Engineer: The target is 5-formyltetrahydrofolate cyclo-ligase: MEKSEKNDIRALIKEQRRSLESAAESLWNDSICEQLLNMDDILKAFCVYCYVSFRREAGTWRFMETLLKQGKCVAVPKVVGKNLEFYSISGKTDLEEGVMGIMEPKPSCLRIHDPGAPVIVPGIAFDQSGNRIGYGGGYYDRLFEKEPNHPRIAIAYGFQILEHIPTEPHDKRVDWIITP

The starting design is a 73-residue minibinder: SERERLRRIVEAIRQALQEAWAIVRKELRRRREERLARGGSGAEEELEAILEAIARILIELFAIIRDIQKNYL

Modelled complex:
Amino acid sequence: MEKSEKNDIRALIKEQRRSLESAAESLWNDSICEQLLNMDDILKAFCVYCYVSFRREAGTWRFMETLLKQGKCVAVPKVVGKNLEFYSISGKTDLEEGVMGIMEPKPSCLRIHDPGAPVIVPGIAFDQSGNRIGYGGGYYDRLFEKEPNHPRIAIAYGFQILEHIPTEPHDKRVDWIITP
Amino acid sequence: SERERLRRIVEAIRQALQEAWAIVRKELRRRREERLARGGSGAEEELEAILEAIARILIELFAIIRDIQKNYL
């Protein structure tokens, strides 16, 4: 039986993530954070949709904390049915552990709807054409189908950038890929 | 320049909206936490809905500011 090419890529990248050194990861996260903070779409945005980094994903906390100190609205995703909903947070105390240890916003958080907000997009792998392999649930693809006007800003470590990403008809591309 | 004057006006408006957002968001969060801890009443739900509506208006105003800055400044 043949495995999905996407699943093979997921396994490979997850293995490479496990071997990261903490010092390199910290430097890479700082570089990504500084680049994000200087993007025009981020500078002009009040509301930014940003995932909460989990395990060894490209880190988002310094970026989110900086935006919060600037008085901006930072909205983080929660899975509701097959879709993502985004909720405003003030910091880590607004999060609680959800399914499989993934942090999600507490019920007291305000749901945000800004279909033009820049979205910081997670993924397993990307290519230079903006194609993305996610974790398999299609949540960001459905978000962008319904709300096509979000600036789509992916962040990734260098090893997550591949020469070619297999695609399917309903896969959605990102607009930018920020790497260290 | 006239463009720079307009940028300063827009930035002043944005700053005032940020202050309003901070107030509304803090109060809405406080009320929701109390409701979730103790249960809510019809009157408390109505007040929460008003604050939610104000928060949505603020988000829409910020989106307008974003569009002005991107398309005209």

How does it sit on the target?

Analyst: The structures and binding effects here are all predicted, not measured. Two binder helices cover a hydrophobic patch formed by the target's F46, C73, L110 and I112. Helix 1 supplies W21 and L28, and helix 2 supplies I59 and F62. Around them, the binder's Q18, R25 and R32 make hydrogen bonds, while its R29, R66 and K70 form salt bridges with target D94, D114 and D41, respectively.

Engineer: What does Q69→K do, near the end of helix 2?

Analyst: Predicted affinity increases, and this variant becomes the reference, the design that further substitutions are made in and compared with. The glutamine only grazes target K44, whereas the lysine rests against it. Both lysines are positive, so the benefit may come from contact between their hydrocarbon stems.

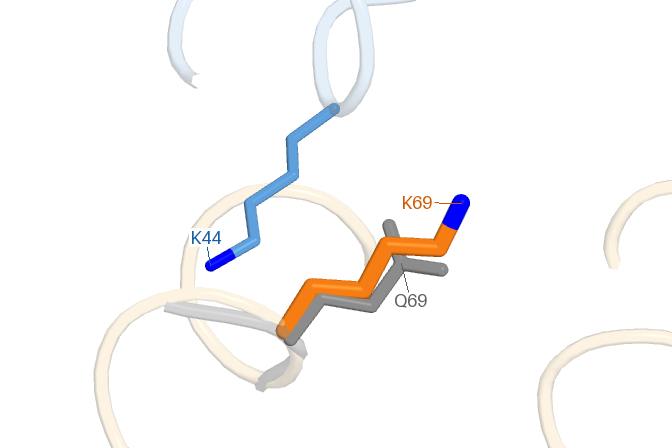
Q69→K beside target K44, with the old side chain gray, the new one orange and target residues blue. Each close-up shows one of several predicted models, with close polar atoms joined by dashes; the text follows the consensus of the predictions, so the two can differ.

Engineer: And W21→V, on helix 1?

Analyst: Computed binding goes down sharply, so W21 stays. The tryptophan spans target F46, C73 and L110, and with valine the binder cannot be placed reliably. A short, branched side chain probably cannot cover the same surface.

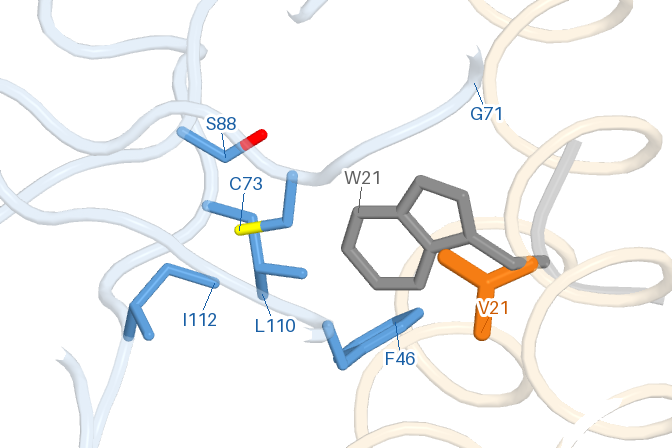
W21→V with target F46, G71, C73, S88, L110 and I112.

Engineer: Farther along that helix, how does E33→L fare?

Analyst: It is strongly disfavored by the calculation and is dropped. The glutamate lies near target D94, so removing its negative charge might seem helpful, yet the variant has no dependable binding arrangement. That leaves no contacts to explain the result.

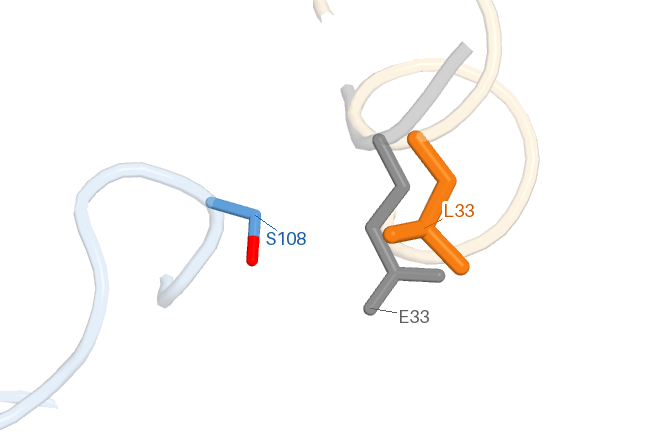
E33→L laid onto the earlier design's pose, with target S108.

Engineer: What about A55→L, on helix 2?

Analyst: Predicted affinity is essentially unchanged, and the reference keeps alanine. Leucine makes fuller contact with target L110, but binder W21 loses that same residue, and binder R32 loses its hydrogen bond to the target's C109 backbone. The gain and losses may cancel.

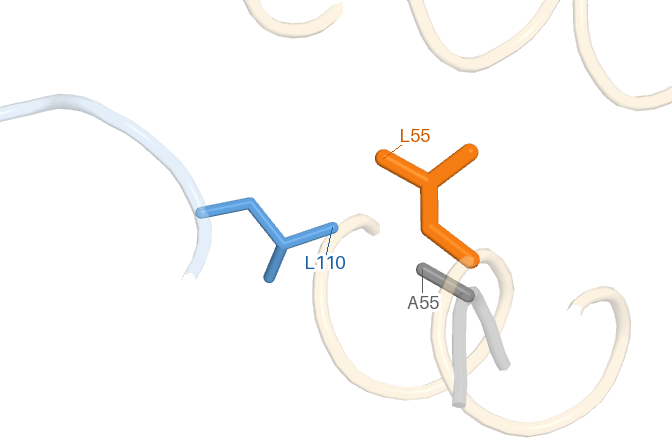
A55→L beside target L110.

Engineer: What happens with R14→T, on helix 1?

Analyst: The modelled interaction gets stronger, and T14 joins K69 in the reference. Neither arginine nor threonine holds a steady contact with the target, so the effect looks indirect. Binder W21 adds target S88 and I112, and binder Q18 shifts from target G71 to F46, although binder E52 leaves target L110. The helix may settle more snugly over the hydrophobic patch.

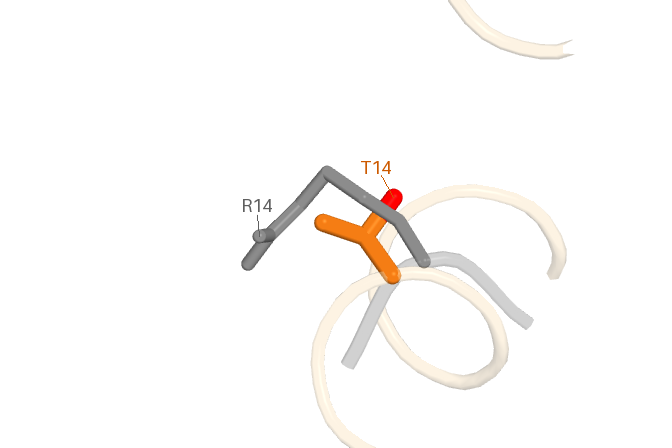
R14→T, with no target residue close enough to be drawn.

Engineer: How does W21→Y compare with that reference?

Analyst: Predicted affinity decreases, so tryptophan is retained. Tyrosine still meets target F46, C73 and L110 and hydrogen-bonds to S88, but it misses I112. The binder's L28 and R32 also lose target L110, despite added contacts from its R25 and E52. Taken with valine, this suggests that the position needs a broad ring system.

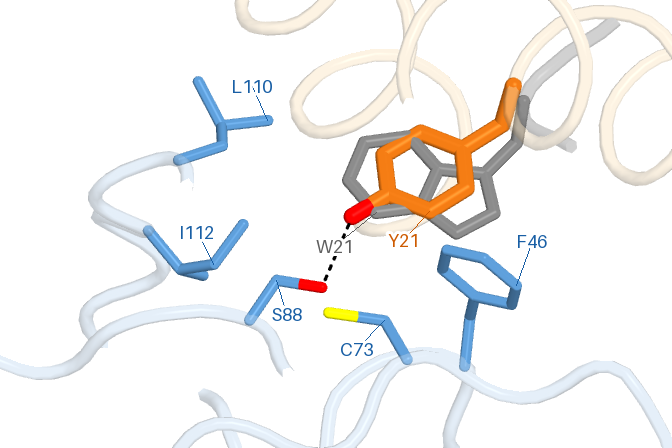
W21→Y with target F46, C73, S88, L110 and I112.

Engineer: What does the trial of E33→F give?

Analyst: Computed binding goes down, and the substitution is set aside. Both side chains only brush target S108, while binder W21 loses target I112 in the variant. As with leucine, a hydrophobic group probably finds little to bury itself against here.

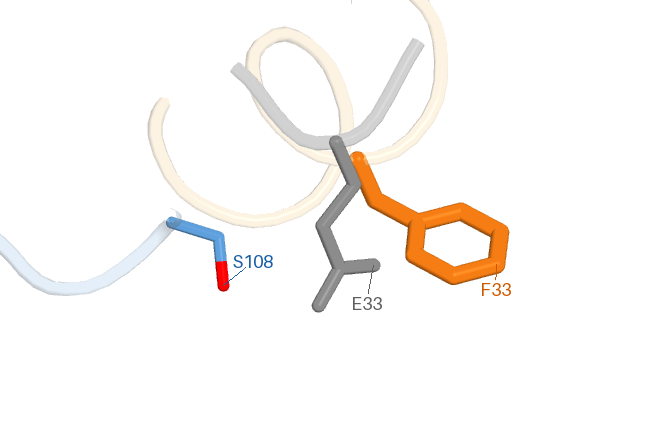
E33→F beside target S108.

Engineer: And I59→E, in the middle of helix 2?

Analyst: The modelled interaction gets much weaker, so I59 remains. Isoleucine lies against target F46, I112 and D114, whereas the glutamate variant finds no convincing placement. A carboxylate here would probably be partly buried among hydrophobic groups and repelled by D114.

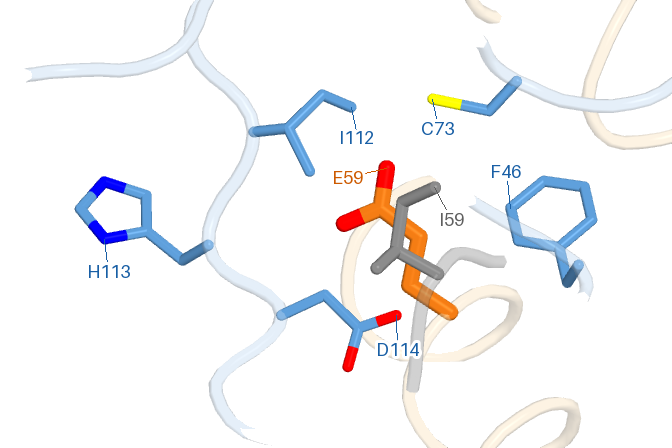
I59→E with target F46, C73, I112, H113 and D114.

Engineer: Back on helix 1, what about Q18→Y?

Analyst: Predicted affinity decreases steeply, and glutamine is kept. Tyrosine contacts target F46, G71 and K72 but gives up the hydrogen bond to the target's Q70 backbone. Despite some gains elsewhere, binder W21 loses target S88 and I112, and binder R66 loses target A45. The bulky ring may both remove a polar anchor and disturb the surrounding fit.

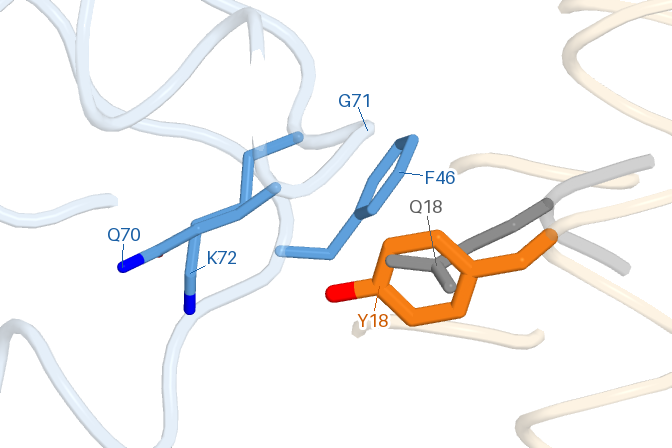
Q18→Y with target F46, Q70, G71 and K72.

Engineer: F62→Y adds a hydroxyl on helix 2. What follows?

Analyst: Computed binding goes down by a wide margin, leaving the reference as it is. Either ring sits against target F46, but with tyrosine, binder Q18 loses F46 and binder W21 loses target I112. There may be too little room for a larger side chain.

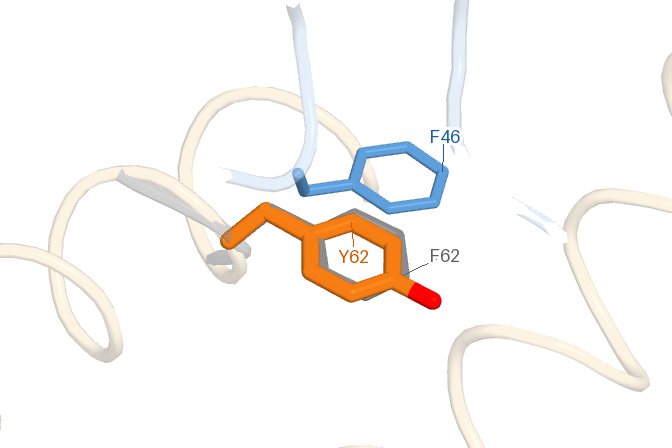
F62→Y beside target F46.

Engineer: How does E33→S turn out?

Analyst: The calculation shows no real preference, so E33 stays. Serine, like glutamate, only skims target S108, and binder R32 loses target L110 at no evident cost. Set beside leucine and phenylalanine, this suggests that polarity matters more than charge at this position.

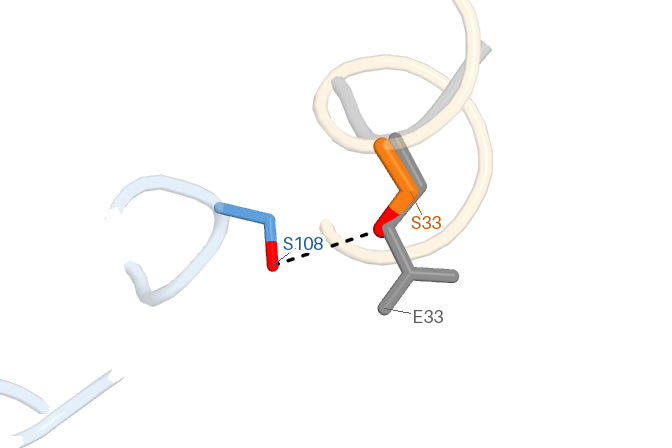
E33→S beside target S108.

Engineer: One residue earlier, what does R32→M do?

Analyst: It is heavily disfavored by the calculation and is not carried forward. Arginine lies along target S108 and L110 and hydrogen-bonds to the C109 backbone. Methionine, which has no side-chain donor, keeps only S108, and binder W21 loses target S88 and I112.

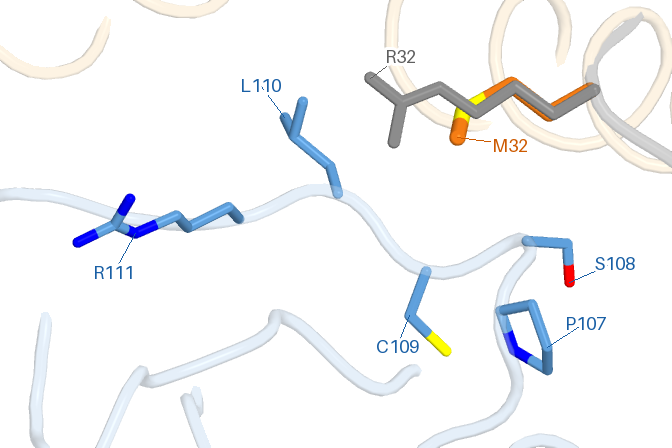
R32→M with target P107, S108, C109, L110 and R111.

Engineer: And R32→T?

Analyst: Predicted affinity holds about level, and the reference keeps arginine. Threonine loses the same contacts as methionine, so those losses alone cannot explain the methionine result. Here, though, binder R25 gains a hydrogen bond to the target's S88 backbone and binder I59 reaches target C73, which may compensate.

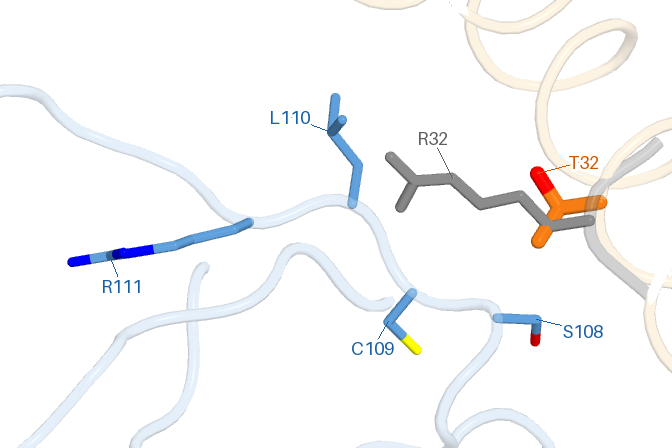
R32→T with target S108, C109, L110 and R111.

Engineer: What about L28→S, a turn away on the same helix?

Analyst: The modelled interaction is about as strong as before, and L28 is retained. Serine hardly reaches target L110, which leucine covers. The binder's W21 and R32 shed contacts too, but its E52 picks up target L110 and its I59 picks up target C73. This part of the interface seems able to trade one contact for another.

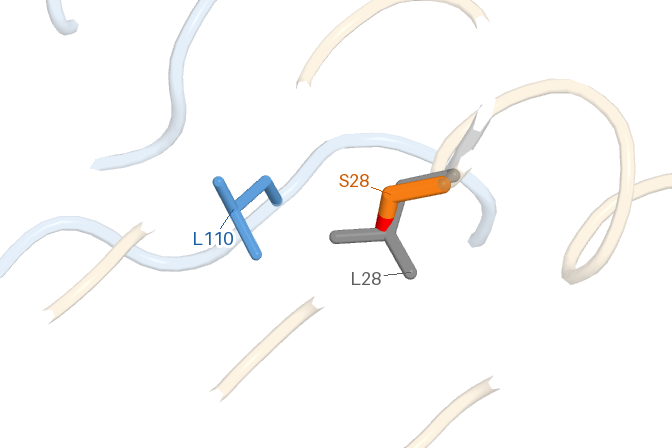
L28→S beside target L110.

Engineer: What is the result of F62→G, on helix 2?

Analyst: Computed binding goes up, and G62 enters the reference. Glycine has little contact with target F46, but binder L17 now meets that ring. Binder I59 gains target C73, and binder R32 hydrogen-bonds to the target's S108 backbone while leaving L110. Glycine usually destabilizes a helix, but removing bulk here may let neighboring residues fit better, which also agrees with the tyrosine result.

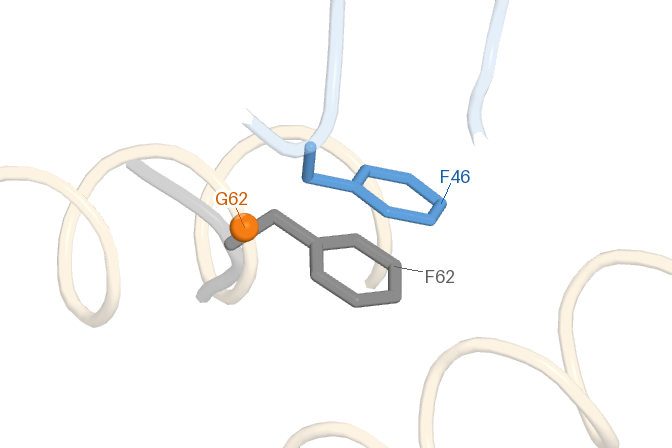
F62→G beside target F46.

Engineer: Which design ranks highest overall?

Analyst: The one carrying R14→T/F62→G/Q69→K, with a confidently modelled interface and predicted binding far stronger than at the start. Its sequence is: SERERLRRIVEAITQALQEAWAIVRKELRRRREERLARGGSGAEEELEAILEAIARILIELGAIIRDIKKNYL

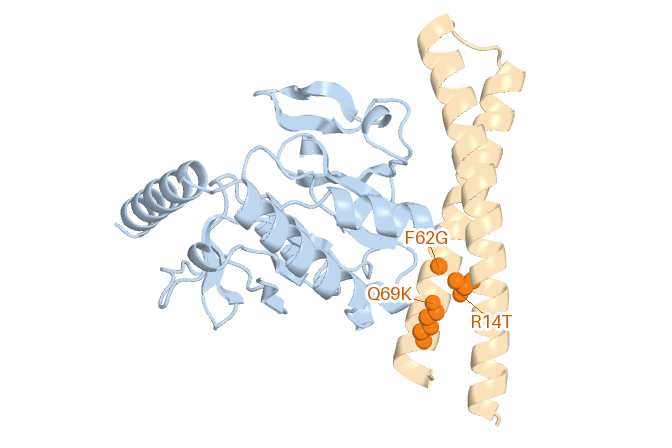
The final complex, with the target pale blue, the binder pale orange and R14→T/F62→G/Q69→K marked as orange spheres.

Engineer: So what does this target want from a binder?

Analyst: The predictions favor a broad aromatic at binder position 21 and a hydrophobic side chain at 59, together covering target F46, C73, L110 and I112. Beside them, they favor glutamine at 18, which bonds to the target's Q70 backbone, and minimal bulk at 62, with binder L17 meeting target F46 instead. Threonine at 14 and lysine at 69 are also preferred. The salt bridges from binder R29, R66 and K70 persist, though no trial tests them.

The calculation tolerates serine at 28 or 33, threonine at 32 and leucine at 55. It argues against a smaller side chain at 21, a negative charge at 59, tyrosine at 18 or 62, methionine at 32 and large hydrophobic residues at 33.